The target was the PTS lactose/cellobiose transporter subunit IIA from Bacilli.

Target sequence: MEASKNGADKLNELSMNILVHAGNARNFMVQGLQIVETENNYNKAEKLMDKAHKEIVVAHGLQTETLQKEAMGRSIRYSVLFCHAQDTLMTAQSEILIAKHLIKLCKSKSIKEKSDIHD

Starting nanobody, numbered sequentially along the chain: QVQLVESGGALVQPGGSLRLSCAASGFTADVLWARWYRQAPGKEREWVAGISYVTGNTKYEDSVKGRFTISRDDARNTVYLQMNSLKPEDTAVYYCAKLGLDENFRTSEYWGQGTQVTVSS

Structure prediction before any mutation:
Amino acid sequence: MEASKNGADKLNELSMNILVHAGNARNFMVQGLQIVETENNYNKAEKLMDKAHKEIVVAHGLQTETLQKEAMGRSIRYSVLFCHAQDTLMTAQSEILIAKHLIKLCKSKSIKEKSDIHD
Amino acid sequence: QVQLVESGGALVQPGGSLRLSCAASGFTADVLWARWYRQAPGKEREWVAGISYVTGNTKYEDSVKGRFTISRDDARNTVYLQMNSLKPEDTAVYYCAKLGLDENFRTSEYWGQGTQVTVSS
Repeated sequence: MEASKNGADKLNELSMNILVHAGNARNFMVQGLQIVETENNYNKAEKLMDKAHKEIVVAHGLQTETLQKEAMGRSIRYSVLFCHAQDTLMTAQSEILIAKHLIKLCKSKSIKEKSDIHD
Repeated sequence: QVQLVESGGALVQPGGSLRLSCAASGFTADVLWARWYRQAPGKEREWVAGISYVTGNTKYEDSVKGRFTISRDDARNTVYLQMNSLKPEDTAVYYCAKLGLDENFRTSEYWGQGTQVTVSS
């Protein structure tokens, strides 16, 4: 009973920490996109995206600790919260990857427009 | 290119100690974890020890707890396995592995070639 409760508490804590870091990543991503929309400050936006990326690295590290237990042959219990955390991490990761490239694309087109004006 | 090179394997008497090293070069991704595995003749490769680069947490297979210690030196891009109180059952080829996460969030496992540890009198 004590070992089962402690295992459930740890999986929930891990799941919540993954959700926090994935949420932080999304928040930095949104801030980066908003900078592009309002200020055209691509360097600031890219720095915010670097912060978003680092949050994803932390979330992945937390996830791999659980996956390591399964790779060692130790079972983990089914958890809707852990499934939600993994889904949130993967969706945030996908959003951030796309946002990083969108910002680069906007920056590239901004430079081309300035060059065309001078010509 | 990523390269992992293990070293430090040797012939040692029971009760002895060895320190294995795993030096990495060409690694540009974020490292999530490093692990040591071993494979004895006629057996499947088994996990021995691991360290998280994100949390710093270490974990060990039950038969090596208290005898083996995993550590890292980021300045040298090197992971160590300190092996104490060695037993004949520890005889194996020891491999290091790292999981990297690249800038596009792709994970890749990298493996060294292995180093032989032999414990016998």

All complexes were modeled, and the binding outcomes drawn from them are predictions rather than measurements.

The first variant combined the binder mutations V54W, N57R and F105A, and was predicted to weaken binding greatly. In the starting design, F105 of CDR3 lay against target H53, I56, Q93, I96 and L97, while V54 of CDR2 rested on target V58 and G61. The variant could not be placed reliably on the target. Removing the phenyl ring and crowding position 54 were both plausible causes, and the starting design remained the template.

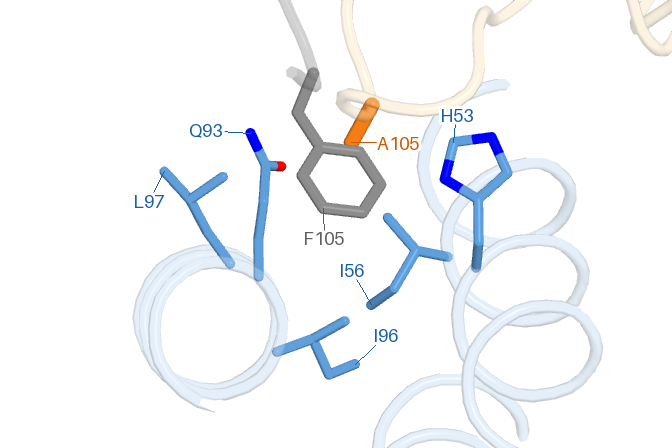
F105A beside target H53, I56, Q93, I96 and L97, with the old side chain gray, the new one orange and target residues blue. Dashes in these pictures mark polar contacts in a single prediction; the discussion ignores those that don't recur across predictions.

With L101I, T107Y and S108H, all in CDR3, predicted binding was stronger, and this variant became the template. T107 had made no lasting contact, whereas tyrosine reached target H60 and T64 and hydrogen-bonded to H60. I101 kept leucine's contacts with target V57 and H60, and H108 stayed off the interface. The tyrosine was therefore the likeliest source of the gain, which came despite lost contacts at binder D30, W33 and E103.

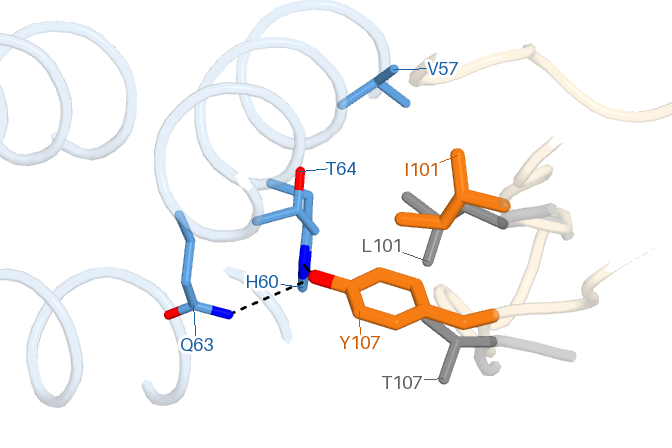
L101I and T107Y with target V57, H60, Q63 and T64.

Pairing V54P with F105S brought a large predicted loss and was rejected. No dependable complex emerged, so any explanation rested on the old contacts. Serine was probably too small and polar to replace a phenyl ring against target I56 and L97, and proline may have distorted CDR2 where it met target V58 and G61.

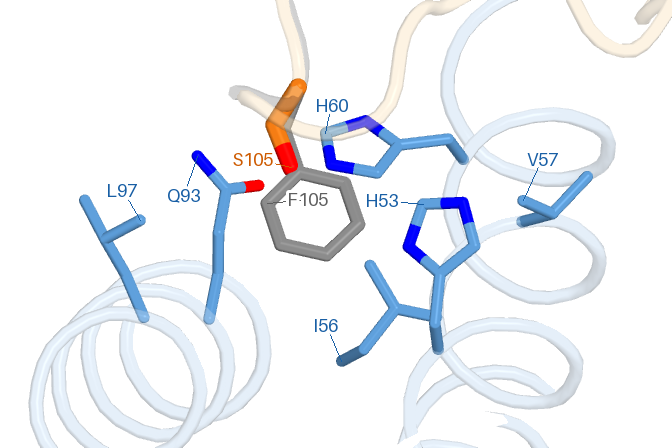
F105S with target H53, I56, V57, H60, Q93 and L97.

N57S with Y107P was computed to be highly unfavorable, and the template was kept. Serine only grazed target E65, as asparagine had. Proline, however, gave up the tyrosine's hydrogen bond to target H60 and its packing against H60 and T64. That loss, perhaps compounded by a constrained CDR3 backbone, seemed the more likely cause.

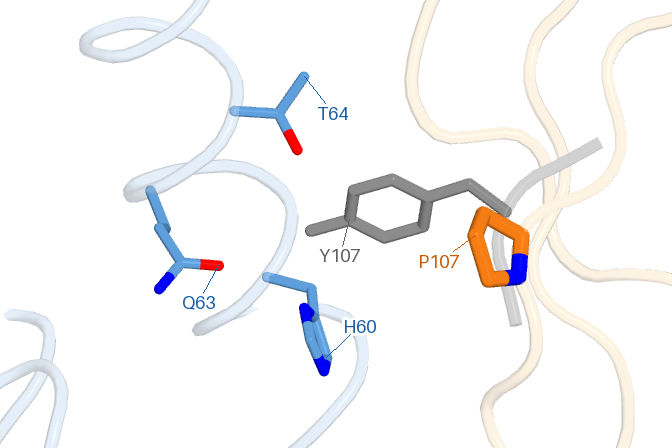
Y107P with target H60, Q63 and T64.

The mutations A29L and E109D were predicted to strengthen binding, and both entered the template. Neither position held a steady contact with the target before or after, so direct contacts did not explain the gain. Elsewhere, binder W33 acquired a hydrogen bond to target T64 and packing against E65 and Q68, while binder R35 lost its hydrogen bond to target Q68. The loops may have settled differently.

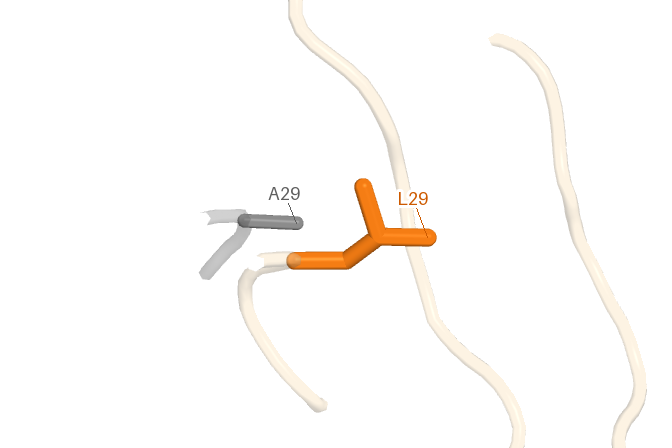
A29L, with no target residue near enough to be drawn.

Predicted binding was much weaker with E103M and F105M, which were discarded. M105 met the same target residues as phenylalanine, namely H53, I56, Q93 and L97, and M103 leaned on target H53, so the contacts offered no clear explanation. A flexible chain may have filled the site less well than a flat ring, or the glutamate's charge near target K100 may have been useful.

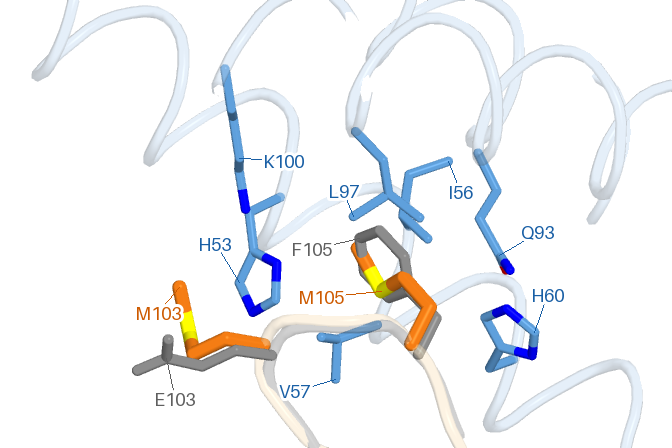
F105M and E103M with target H53, I56, V57, H60, Q93, L97 and K100.

Combining F105M with Y107T gave a large predicted loss, leaving the template unchanged. The M105 backbone and T107 each formed a hydrogen bond to target Q93. Gone, however, were the tyrosine's packing and the hydrogen bonds it made in this template to target H60 and Q63. New polar contacts apparently could not make up for removing the aromatic side chains.

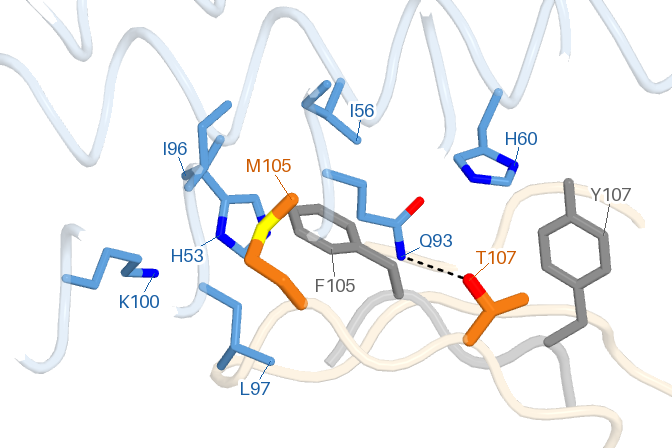
F105M and Y107T with target H53, I56, H60, Q93, I96, L97 and K100.

The variant carrying K59R, L99S and Y107F was computed to be strongly unfavorable and was dropped. R59 gained a salt bridge with target E65, but also placed positive charge near target K69 and R74. S99 lost leucine's contact with target T64, and F107 made no steady contact despite keeping a ring. This suggested that the tyrosine hydroxyl helped seat the ring, although the accompanying mutations left that uncertain.

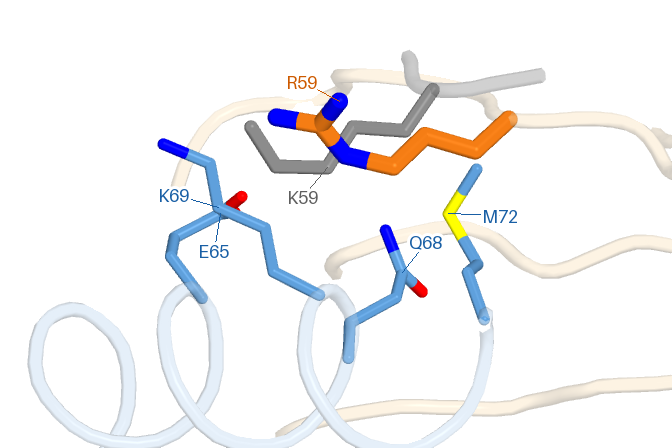
K59R with target E65, Q68, K69 and M72.

Together, W33L and I101V were predicted to weaken binding sharply, and neither was kept. W33 in CDR1 had hydrogen-bonded to target T64 and the G61 backbone while covering T64, E65 and Q68. Leucine, smaller and without a side-chain donor, retained only the Q68 contact. V101 still touched target V57 but no longer reached H60. Both mutations probably left the helix less well covered.

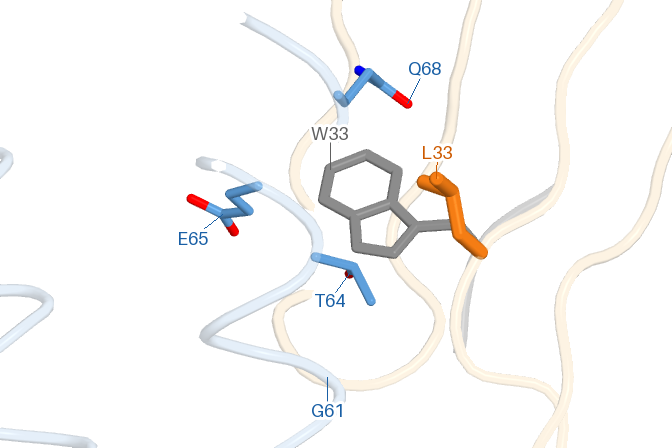
W33L with target G61, T64, E65 and Q68.

A large predicted loss followed V54Q, D102R and F105K, so the template stood. Modeling found no convincing bound arrangement. Lysine would have brought a charge against the nonpolar target residues I56 and L97, and glutamine a polar group against target V58. Either could have been costly to bury, and the part played by binder R102 was unresolved.

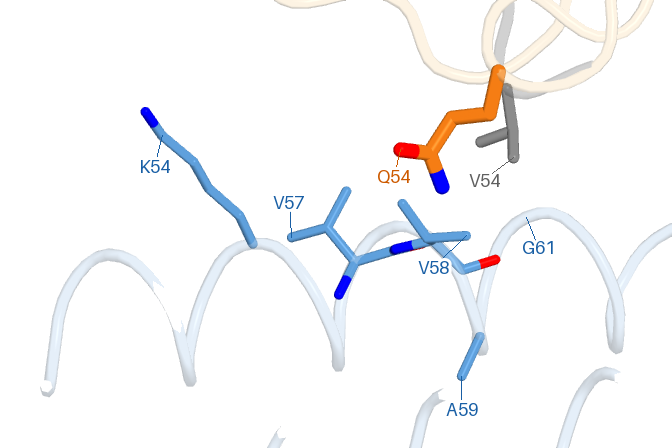
V54Q, overlaid on the template's pose, with target K54, V57, V58, A59 and G61.

For L32F, D102G and F105L, predicted binding was far weaker, and the set was abandoned. F32 extended its position's contacts to target V57 and T64, and L105 kept phenylalanine's partners, so the local contacts explained little. Glycine may have loosened CDR3, or leucine may have fitted less closely. Binder W33 also lost its hydrogen bond to target T64, and binder D62 its salt bridge with target R74.

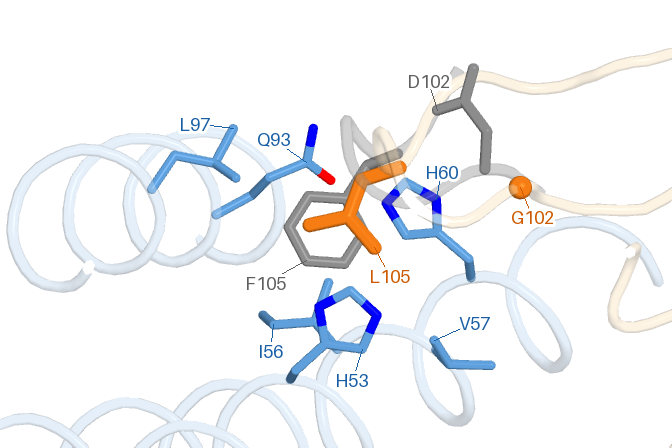
F105L and D102G with target H53, I56, V57, H60, Q93 and L97.

Y107T and D109E restored two starting residues and were computed to be very unfavorable, so the template was retained. Position 109 stayed clear of the target with either acid. Threonine kept none of the tyrosine's contacts with target H60, Q63 and T64, presumably because its hydroxyl sat on too short a side chain.

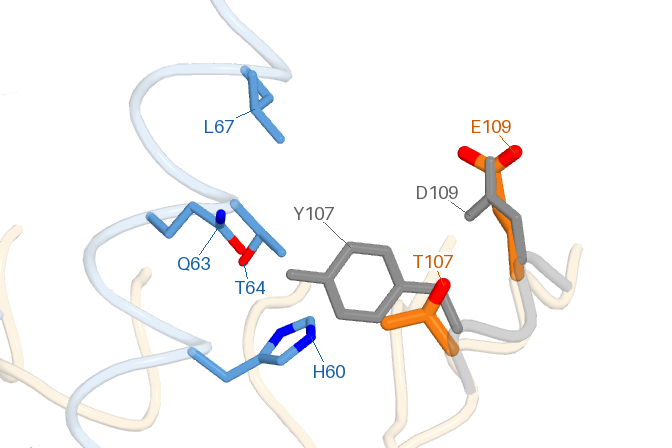
Y107T and D109E with target H60, Q63, T64 and L67.

The combination of L29D, N104D and Y107T was predicted to weaken binding greatly and was not carried forward. D29 made no steady contact and D104 rested against target L97, while threonine again failed to engage target H60, Q63 and T64. Binder W33 lost its hydrogen bond to target T64, and binder L99 its packing there, suggesting that the tyrosine might support its neighbors.

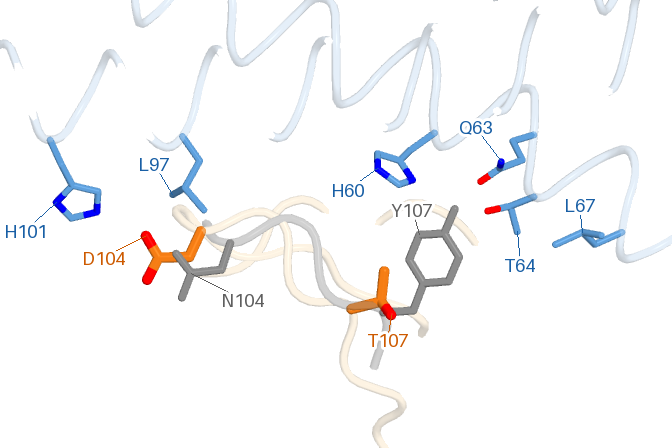
Y107T and N104D with target H60, Q63, T64, L67, L97 and H101.

Introducing R35Y and F105N produced a large predicted loss, and both were set aside. In the template, binder R35 had lain against target Q68 and binder F105 against target H53, I56, Q93 and L97. The variant had no trustworthy placement, like the earlier ones with alanine, serine or lysine at 105. That pattern pointed to a need for nonpolar bulk there, though none of these mutations was tested alone.

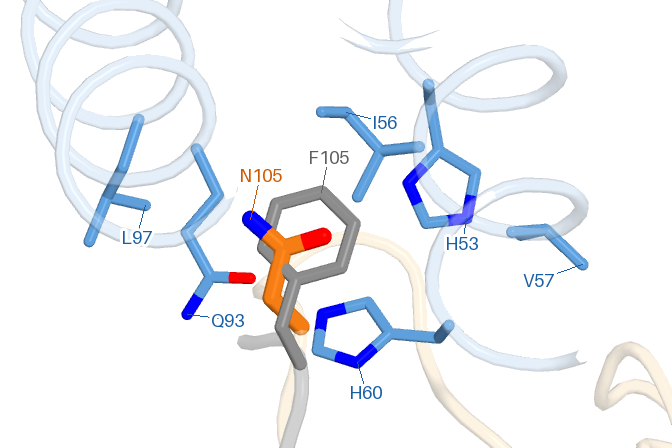
F105N with target H53, I56, V57, H60, Q93 and L97.

With L29F, Y107I and D109E, predicted binding was much weaker than for the template, which stayed in place. Positions 29 and 109 remained outside the interface. Isoleucine only brushed target H60 and offered no side-chain hydrogen bond, and binder W33 lost contacts with target T64, E65 and Q68. Hydrophobicity alone seemed insufficient at 107.

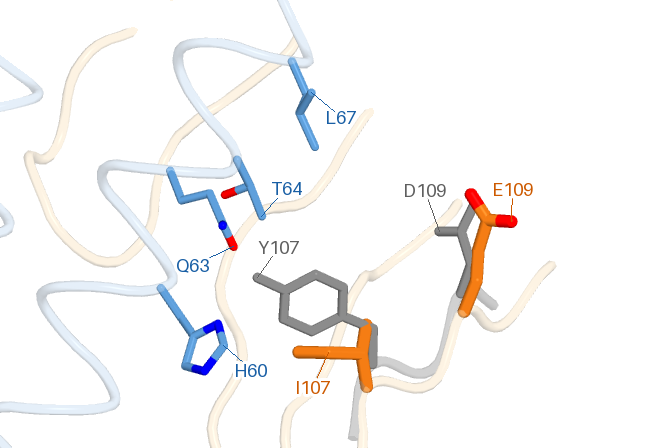
Y107I and D109E with target H60, Q63, T64 and L67.

V54L with Y107Q was computed to be highly unfavorable and was not adopted. L54 added a contact with target L62, and glutamine preserved the hydrogen bonds to target H60 and Q63. The ring's packing against target H60 and T64 was missing, however. Hydrogen bonding was thus probably only part of the tyrosine's contribution, although the larger residue at binder position 54 may also have carried a cost.

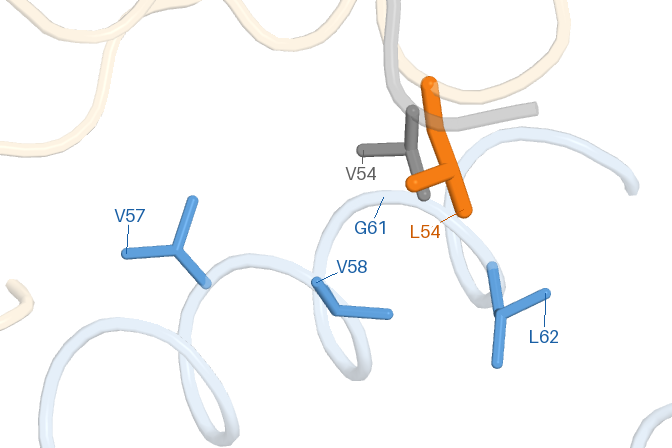
V54L with target V57, V58, G61 and L62.

The mutations N57D and N104D yielded a predicted gain and joined the template. Their own contacts did not account for it: D57 sat near the like charge of target E65, and D104 only skimmed target Q93 and L97, as asparagine had. Binder R35 regained its hydrogen bond to target Q68, so the benefit may have been indirect. The result also suggested that N104D had not driven the earlier loss alongside L29D and Y107T.

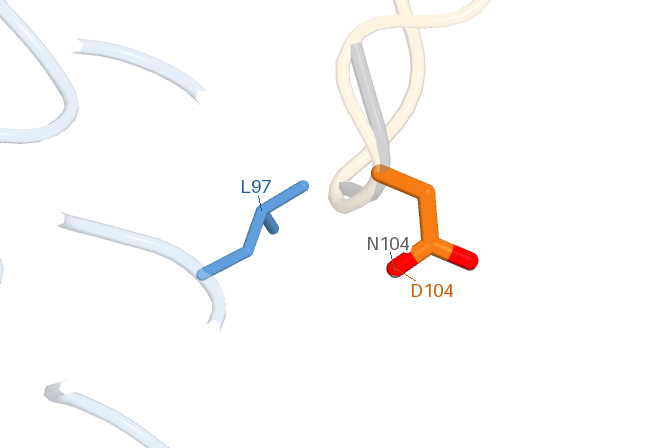
N104D with target L97.

R35K, F105W and Y107H were together predicted to weaken binding severely, and the template was left as it was. K35 lost arginine's hydrogen bond to target Q68. W105 hydrogen-bonded to the backbone of target Q93 but no longer covered L97. H107 kept the bond to target H60 while losing the bond to Q63 and the tyrosine's packing. Preserving charge and aromatic character was apparently not enough when shape and reach changed.

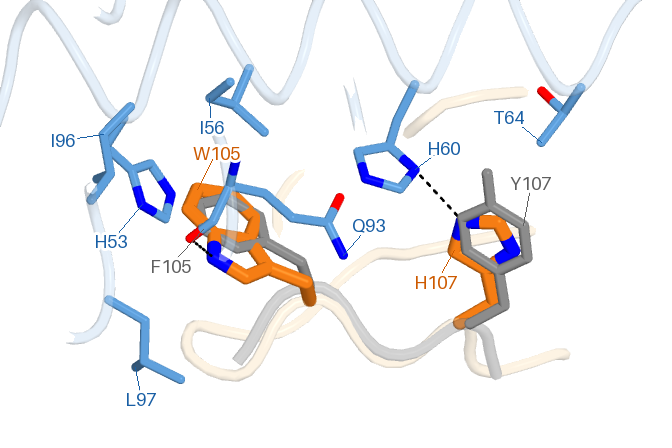
F105W and Y107H with target H53, I56, H60, T64, Q93, I96 and L97.

The best design overall carried A29L, N57D, L101I, N104D, T107Y, S108H and E109D. Its predicted binding was far stronger than that of the starting nanobody, and its interface was modeled with confidence.

Final sequence: QVQLVESGGALVQPGGSLRLSCAASGFTLDVLWARWYRQAPGKEREWVAGISYVTGDTKYEDSVKGRFTISRDDARNTVYLQMNSLKPEDTAVYYCAKLGIDEDFRYHDYWGQGTQVTVSS

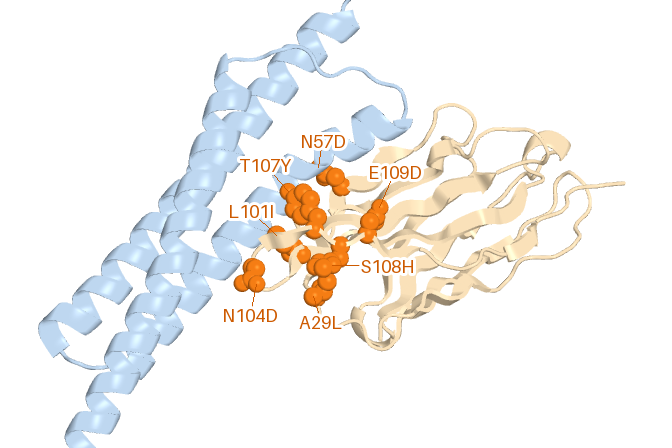
The whole final complex, with the target pale blue, the binder pale orange and side chains that differ from the start as orange spheres.

The predictions favored a binder that laid three aromatic side chains along the target's helical surface. Position 105 was best served by phenylalanine, flat and nonpolar against target H53, I56, Q93 and L97. Position 107 favored tyrosine, which combined packing against target H60 and T64 with hydrogen bonds to H60 and Q63. At position 33, tryptophan similarly combined packing and hydrogen bonding between target G61 and Q68.

Around these, the aliphatic binder residues L32, V54, L99 and I101 covered target V57, V58, H60, G61 and T64. Binder R35 and W47 hydrogen-bonded to target Q68, W47 also met target A71 and M72, and binder K59 formed a salt bridge with target E65.

The predictions disfavored every variant that replaced F105 or Y107, even conservatively, as well as those that shortened W33, L99 or I101. Small, polar or charged residues at 105 were the clearest choices to avoid. Because mutations always came in groups, these preferences remained inferences, but added contacts elsewhere never made up for the loss of one of these rings in the modeled complexes.